User: The target is a bacterial HIT family protein.

Target sequence: MSERGCVMCGKYAAPGPLLIAELATARAYLHEDQFFPGYVLFVLRRHATELYGLPASERATHLEEMSRVAEAIARVFQPVKMNYELLGNQVPHIHWHLVPRLSTDPALRQPVWRVDHVPVALDPAPARERVEAIRRALGALG

Starting binder sequence: QSKYLKLSDKELKKLFKELWKEYKKSEKGFIEEEEVLRVFNSAVKHYVEKNKGKKLKSKKQTVKDIVKEFLQFLKAKESPMI

This is the structural model for those sequences.
Amino acid sequence: MSERGCVMCGKYAAPGPLLIAELATARAYLHEDQFFPGYVLFVLRRHATELYGLPASERATHLEEMSRVAEAIARVFQPVKMNYELLGNQVPHIHWHLVPRLSTDPALRQPVWRVDHVPVALDPAPARERVEAIRRALGALG
Amino acid sequence: QSKYLKLSDKELKKLFKELWKEYKKSEKGFIEEEEVLRVFNSAVKHYVEKNKGKKLKSKKQTVKDIVKEFLQFLKAKESPMI
Repeated sequence: MSERGCVMCGKYAAPGPLLIAELATARAYLHEDQFFPGYVLFVLRRHATELYGLPASERATHLEEMSRVAEAIARVFQPVKMNYELLGNQVPHIHWHLVPRLSTDPALRQPVWRVDHVPVALDPAPARERVEAIRRALGALG
Repeated sequence: QSKYLKLSDKELKKLFKELWKEYKKSEKGFIEEEEVLRVFNSAVKHYVEKNKGKKLKSKKQTVKDIVKEFLQFLKAKESPMI
């Protein structure tokens, strides 16, 4: 199910070099800004806007998949902490920001949004390496 | 921060007011003025640090570069809040 004008139904429903995985309920993409190494967008396939509005079985599967992707990211990047964000005030289609906070993070004790920074866009080859590393880690979790 | 630029504090305040006005008019502008100002100040600080020890550029080029820095910082600020 899709919604016209929704960026998650368009851009984040298509294959591309940043696509890590297509799972039963969602797709995982490496975020374009890698200032936080391993930052991933985890995007629900259906155009739905609230967790409590999902059928119970879909919600359970979605949360399990989100947790597995976060674990895969953590195995690759070894963060001090994963940050999990589900907001949607601007883009209501359910999507998670999965942000590894590494020991090298300049403001580790602050929310991600308190870290002013210039975006870090990776060249295609390094970006592909991160995508493949997370994908392999996700596959190894079974 | 202004002392390392060809722009006065007054000129920087004017530039911010113009950028805030444009941001506020945007369909996607959702960050409060205080935070947008903080982003602007971070961009100016970053610009100064990046160009420390280099010959000062014209006012026109400096404004252009600061606006570019600001837009990059703003995008990075907004993206995880969407």

All structures and binding effects discussed here are predicted, not measured.

Is the binder's Lys77Arg variant expected to bind worse than the starting sequence?

Reply: Yes, it is predicted to be worse. Lys77, in binder helix 3, forms a salt bridge with target Asp116 and a hydrogen bond to the backbone of target Trp113. Arginine keeps the charge but yields no reliable pose, suggesting that charge alone is not enough.

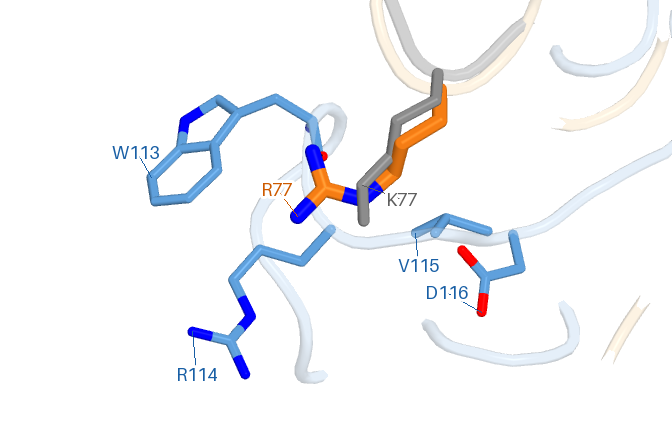
Lys77Arg is shown near target Trp113 and Asp116, with the old side chain gray, the new one orange and target residues blue. Only one of the repeated predictions is pictured each time, with dashes for its possible hydrogen bonds; the discussion ignores those that don't recur across predictions.

User: Predict the effect of Ser79Asn on complex formation.

Reply: It is predicted to be essentially unaffected, so the parent sequence stays. In helix 3, both residues hydrogen-bond to target His31. Binder Pro80 and Met81 gain backbone hydrogen bonds to target histidines but lose nonpolar contacts, perhaps an even trade.

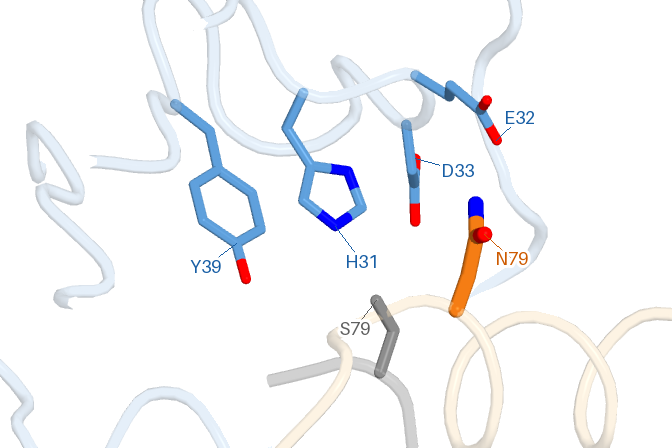
Ser79Asn is shown beside target His31, Asp33 and Tyr39.

User: After Phe73Asn/Pro80Ile/Met81Arg, is modelled binding more or less avid?

Reply: Less avid, the prediction suggests. The original helix 3 residues rest against target Val112, Trp113 and Asp116 through Val118. The candidate cannot be placed reliably; losing hydrophobic side chains may hurt, but no single replacement can be blamed.

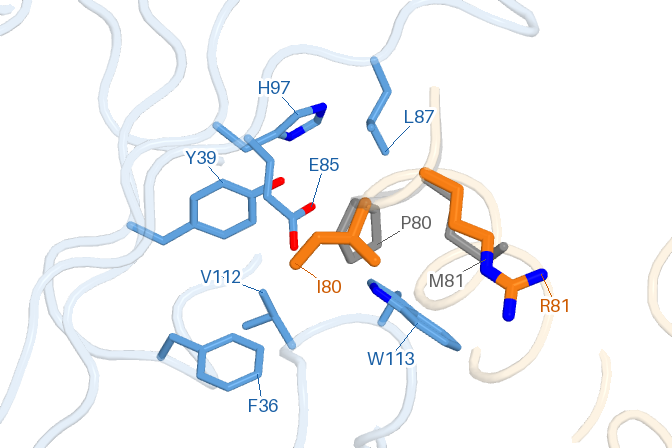
Pro80Ile/Met81Arg is shown with target Tyr39, Val112 and Trp113.

User: Is Phe30Ser/Glu69Phe/Phe73Thr predicted to bind worse than the parent sequence?

Reply: Yes, worse. Binder loop residue Phe30 meets target Gln90, while in helix 3 Glu69 grazes target Val118 and Phe73 covers target Asp116 through Val118. Removing both original rings may cost packing, though the new geometry is uncertain.

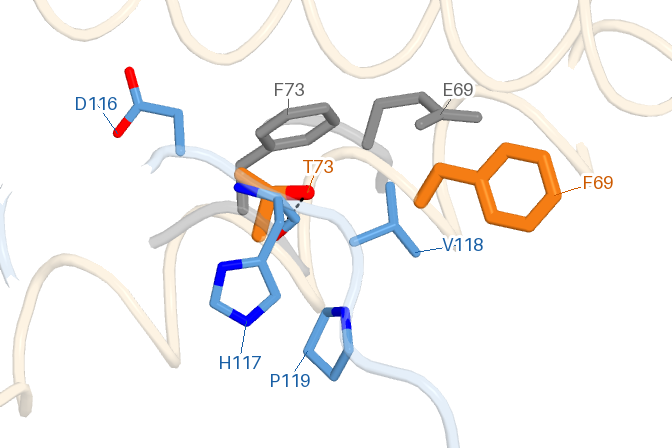
Glu69Phe/Phe73Thr is shown along target Asp116 through Pro119.

User: What should Ala76Leu do to complex formation?

Reply: Complex formation is predicted to be disfavoured. Ala76 in helix 3 nestles against target His117 and Pro119. Leucine gives no dependable pose, plausibly because the space suits only a small side chain.

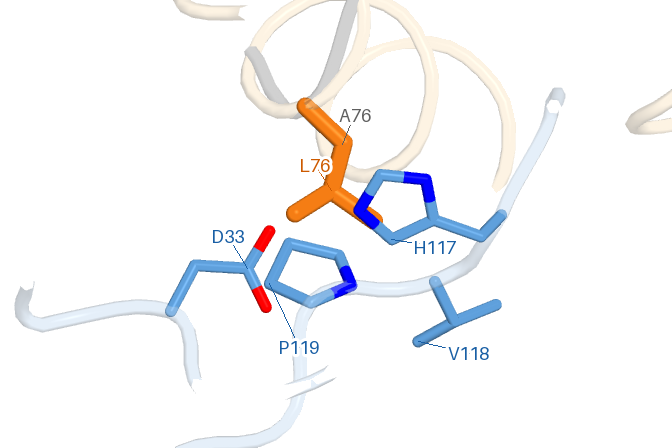
Ala76Leu is overlaid on the parent pose near target His117 and Pro119.

User: With Lys77Gly/Ile82Val, should the binder bind more or less avidly?

Reply: Less avidly, by prediction. Glycine removes the side chain that reaches target Trp113 and Asp116. Valine shortens the binder's terminal Ile82, which touches target Gln90 and Val91 and pairs backbones with target Gly88. Either could matter, and the new arrangement is unresolved.

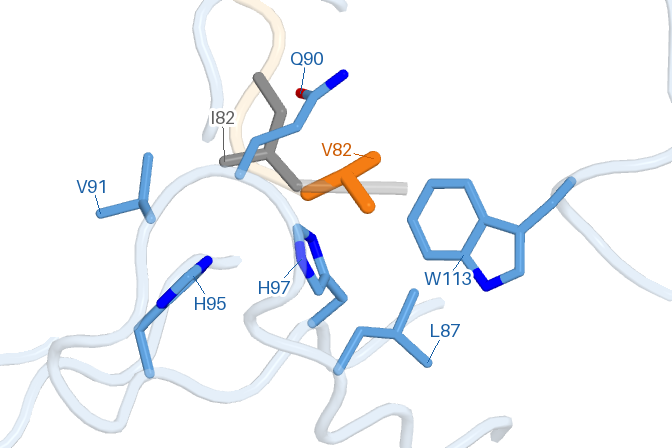
Ile82Val is shown near target Gln90, Val91 and His95.

User: Is Met81Val/Ile82Thr computed to bind worse than the parent sequence?

Reply: Yes, it comes out worse. Binder Met81 leans on target Trp113, and binder Ile82 on target Gln90 and Val91. A shorter, more polar pair may cover these less well, though no trustworthy pose shows it.

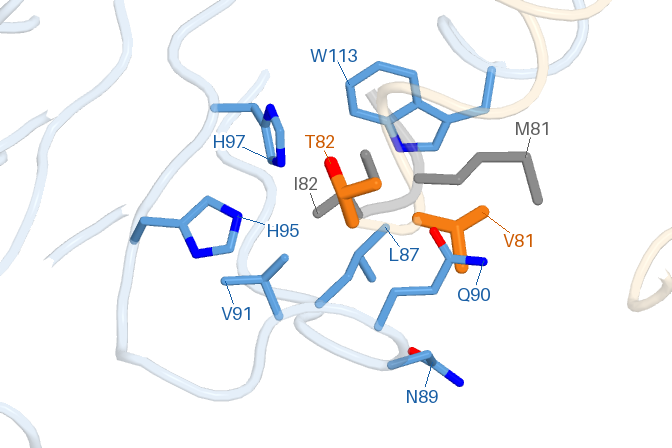
Met81Val/Ile82Thr is shown with target Gln90, Val91 and Trp113.

User: Predict how Arg38Tyr/Ser42Tyr/Met81Trp affects complex formation.

Reply: It is predicted to be disfavoured. From helix 2, Arg38 forms a salt bridge and Ser42 a hydrogen bond with target Asp116, while binder Met81 meets target Trp113. Three aromatics may crowd these sites, but their placement and separate effects are unknown.

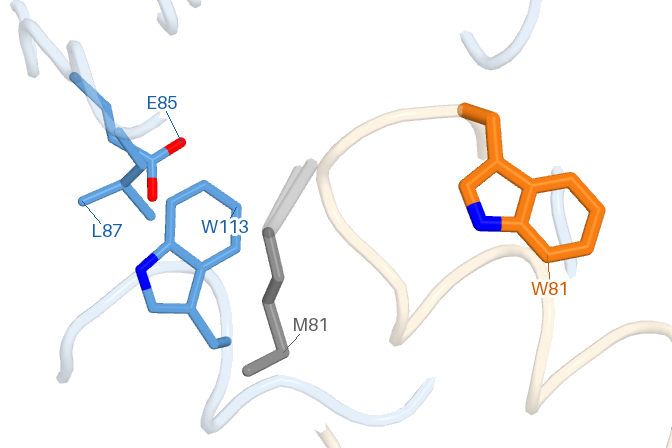
Met81Trp is overlaid on the parent pose near target Glu85, Leu87 and Trp113.

User: After Gln1Val/Phe73Arg/Pro80Tyr, is predicted binding more or less avid?

Reply: Apparently neither, so the parent sequence stays. Binder Tyr80 hydrogen-bonds to target Asp33 and reaches target Phe36 and Tyr39, while binder Arg73 bonds to the backbone of target Asp116. Position 1 makes no lasting contact either way. Losses elsewhere, including binder Arg38's salt bridge, may offset the gains.

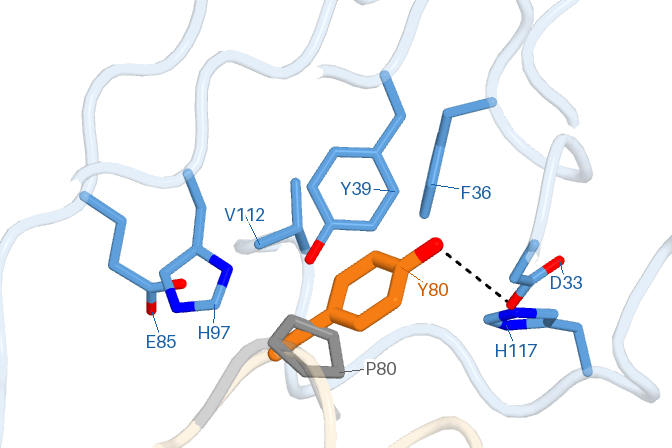
Pro80Tyr is shown among target Asp33, Phe36 and Tyr39.

User: Is Phe30Tyr expected to bind worse than the parent sequence?

Reply: Yes, the prediction is worse. The replacement only adds a hydroxyl to the ring lying against target Gln90. No clear pose emerges, and the contacts do not explain the loss.

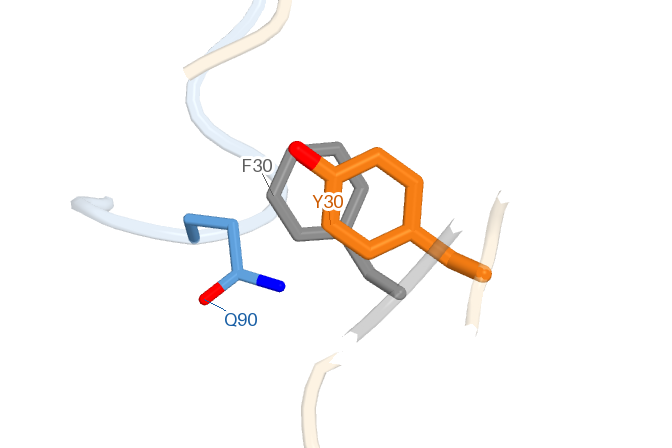
Phe30Tyr is shown beside target Gln90.

User: And how should Phe30Val affect complex formation?

Reply: It is predicted to be about the same, and valine is not kept. Its contact with target Gln90 is uncertain because the pose is unreliable, but the ring may be dispensable.

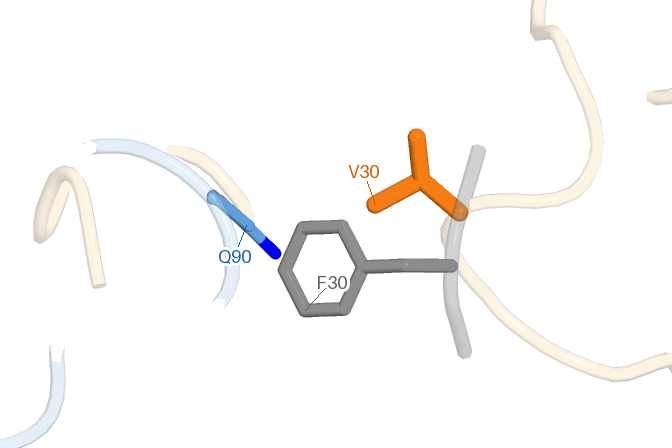
Phe30Val is shown beside target Gln90.

User: Does Ser42Asp make modelled binding more or less avid?

Reply: Less avid, it seems. Binder Ser42 hydrogen-bonds to target Asp116. Aspartate would put two negative charges together, so repulsion is a likely cause, although the candidate has no settled pose.

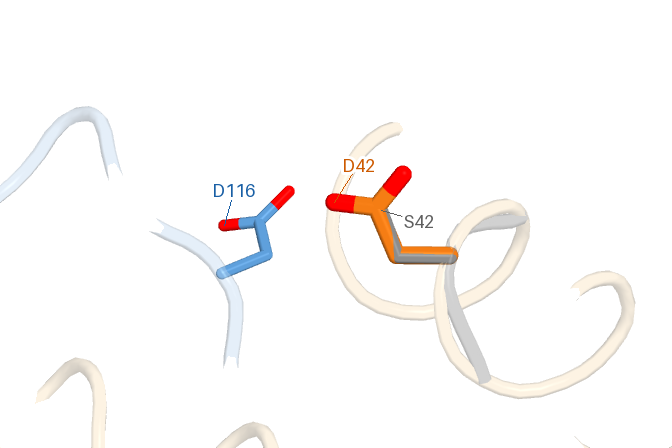
Ser42Asp is overlaid on the parent pose beside target Asp116.

User: Is Phe30Trp/Ala76Ile predicted to bind worse than the parent sequence?

Reply: Yes, worse. Both replacements add bulk, the first by target Gln90 and the second by target His117 and Pro119. The new contacts are unresolved. Crowding at position 76 would fit Ala76Leu, but tryptophan may contribute.

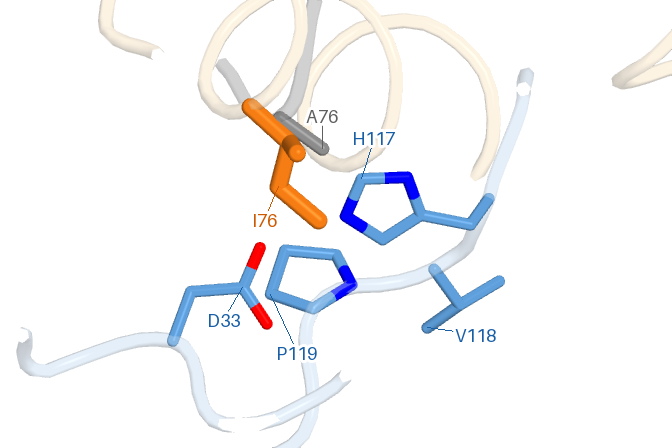
Ala76Ile is overlaid on the parent pose near target His117 and Pro119.

User: Predict the effect of Pro80Ala on complex formation.

Reply: Complex formation is predicted to be favoured, and this candidate becomes the parent sequence. Alanine keeps contact with target Trp113 but not Val112, and binder Ile82 gains a backbone hydrogen bond to target His95. Removing proline may let the end of helix 3 settle better, outweighing the loss of binder Arg38's salt bridge and binder His46's packing against target Val118.

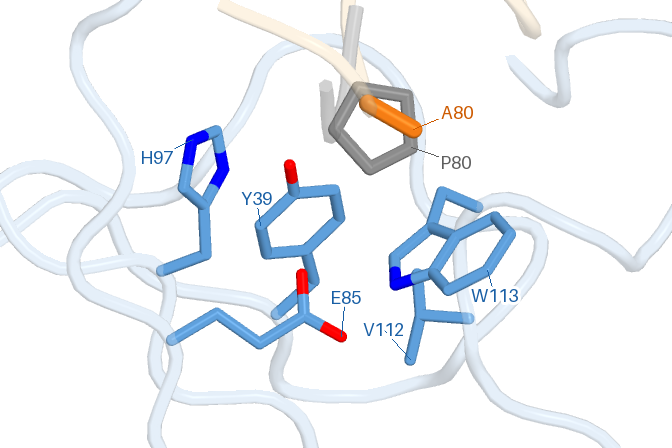
Pro80Ala is shown near target His97, Val112 and Trp113.

User: After Phe30Thr/Ser42Arg/His46Met, should binding be more or less avid?

Reply: Far less avid, by prediction. The original residues touch target Gln90, bond to target Asp116 and graze target Val118, respectively. Arginine could complement Asp116 yet be too long for serine's place, but the pose is uncertain and no replacement is isolated.

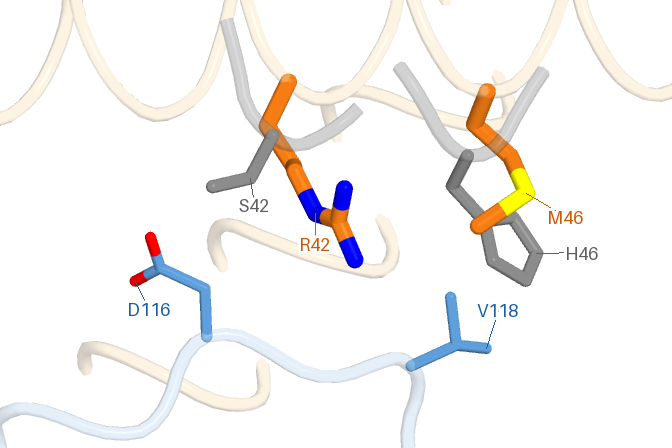
Ser42Arg/His46Met is shown with target Asp116 and Val118.

User: Is Phe73Met/Ser79Glu expected to bind worse than the parent sequence?

Reply: No, it is predicted to be better, and both replacements are kept. Binder Met73 retains target His117 and Val118 but leaves Asp116, and binder Gln72 now meets target Pro119. Binder Glu79 loses serine's hydrogen bond to target His31 and only brushes the surface. Flexible methionine may seat the helix better, though the credit cannot be divided.

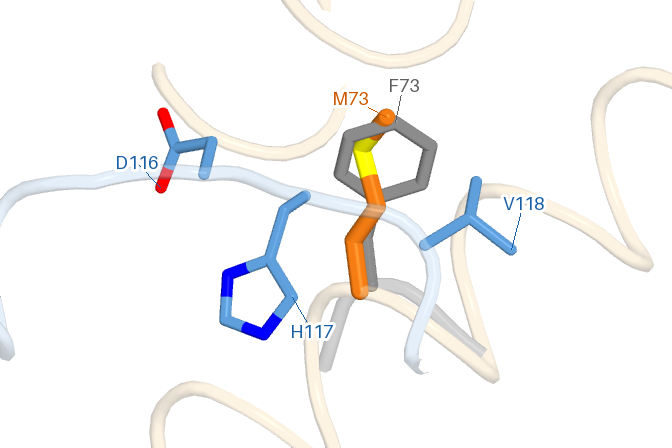
Phe73Met is shown against target Asp116, His117 and Val118.

User: What is predicted for complex formation with Gln1Ser/His46Tyr/Gln72Leu?

Reply: It is predicted to be favoured, and all three carry forward. Tyr46 in helix 2 rests on target Val118, which histidine only skims. Binder Leu72 keeps the contact with target Pro119 and adds Val118. Position 1 still has no stable partner, so better hydrophobic coverage is the likely explanation.

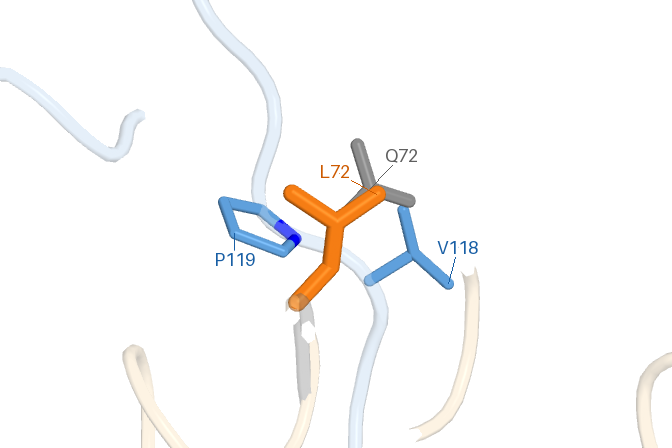
Gln72Leu is shown beside target Val118 and Pro119.

User: After Glu69Ile, is computed binding more or less avid?

Reply: More avid, it seems, and the replacement joins the parent sequence. Glutamate has no persistent target contact here, and isoleucine only grazes target Val118. Removing a charge beside a nonpolar patch may help, but so light a contact explains little.

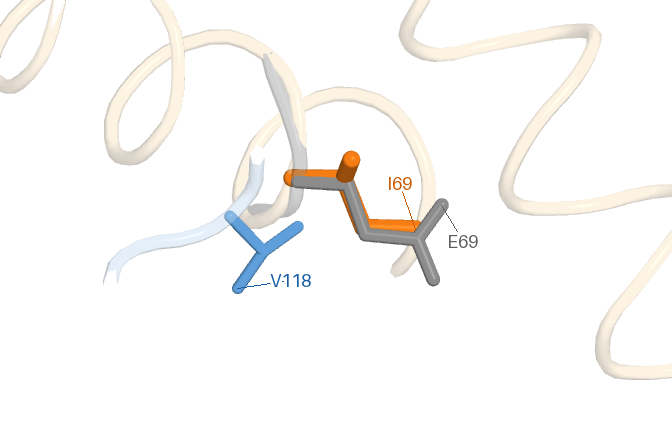
Glu69Ile is shown near target Val118.

User: Is Phe30Arg/Ala76Tyr predicted to bind worse than the parent sequence?

Reply: Yes, far worse. Binder Arg30 loses target Gln90, and binder Tyr76 keeps target His117 but loses Pro119. Binder Met81 finds new partners, but binder Glu35, Leu72 and Ile82 lose their links to target Arg114, Pro119 and Gly88, respectively. Bulk at position 76 may shift the binder, although arginine could share the blame.

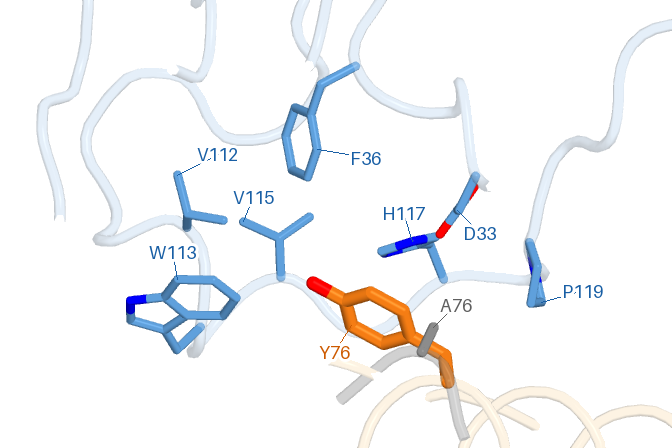
Ala76Tyr is shown among target Asp33, His117 and Pro119.

User: Which design comes out best overall?

Reply: The one carrying Gln1Ser/His46Tyr/Glu69Ile/Gln72Leu/Phe73Met/Ser79Glu/Pro80Ala. It is predicted to bind far better than the start, with a confidently modelled interface.

Final sequence: SSKYLKLSDKELKKLFKELWKEYKKSEKGFIEEEEVLRVFNSAVKYYVEKNKGKKLKSKKQTVKDIVKIFLLMLKAKEEAMI

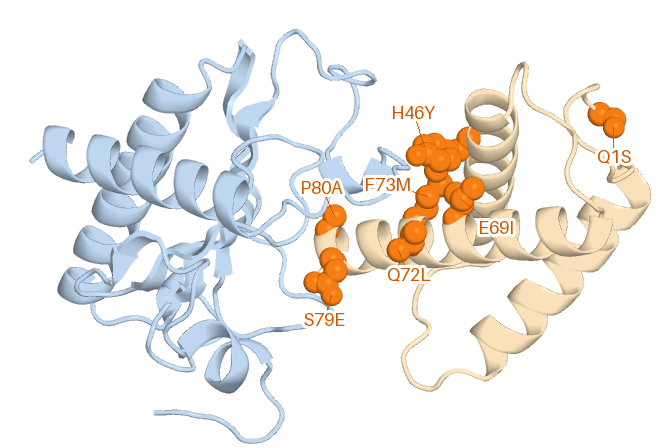
The final complex shows the target in pale blue and the binder in pale orange, with side chains that differ from the start as orange spheres.

User: What does this target want from a binder?

Reply: The predictions favour hydrophobic coverage of target His117, Val118 and Pro119, supplied by binder Tyr46, Leu72, Met73 and a small Ala76, with Ile69 at the edge. They favour polar partners nearby: binder Ser42 and Lys77 for target Asp116, and binder Glu35 opposite target Arg114.

At the binder's end, they prefer alanine to proline at position 80, with Ala80 and Met81 against target Trp113. Binder Ile82 lays its side chain on target Gln90 and Val91, with backbone hydrogen bonds to target Gly88 and His95. Binder Phe30 also meets Gln90, though valine fares comparably.

The predictions argue against bulk at binder position 76, aspartate at 42, arginine at 77 and tyrosine at 30. Shortening residues 81 and 82 also looks unfavourable, though that evidence comes only from combined replacements.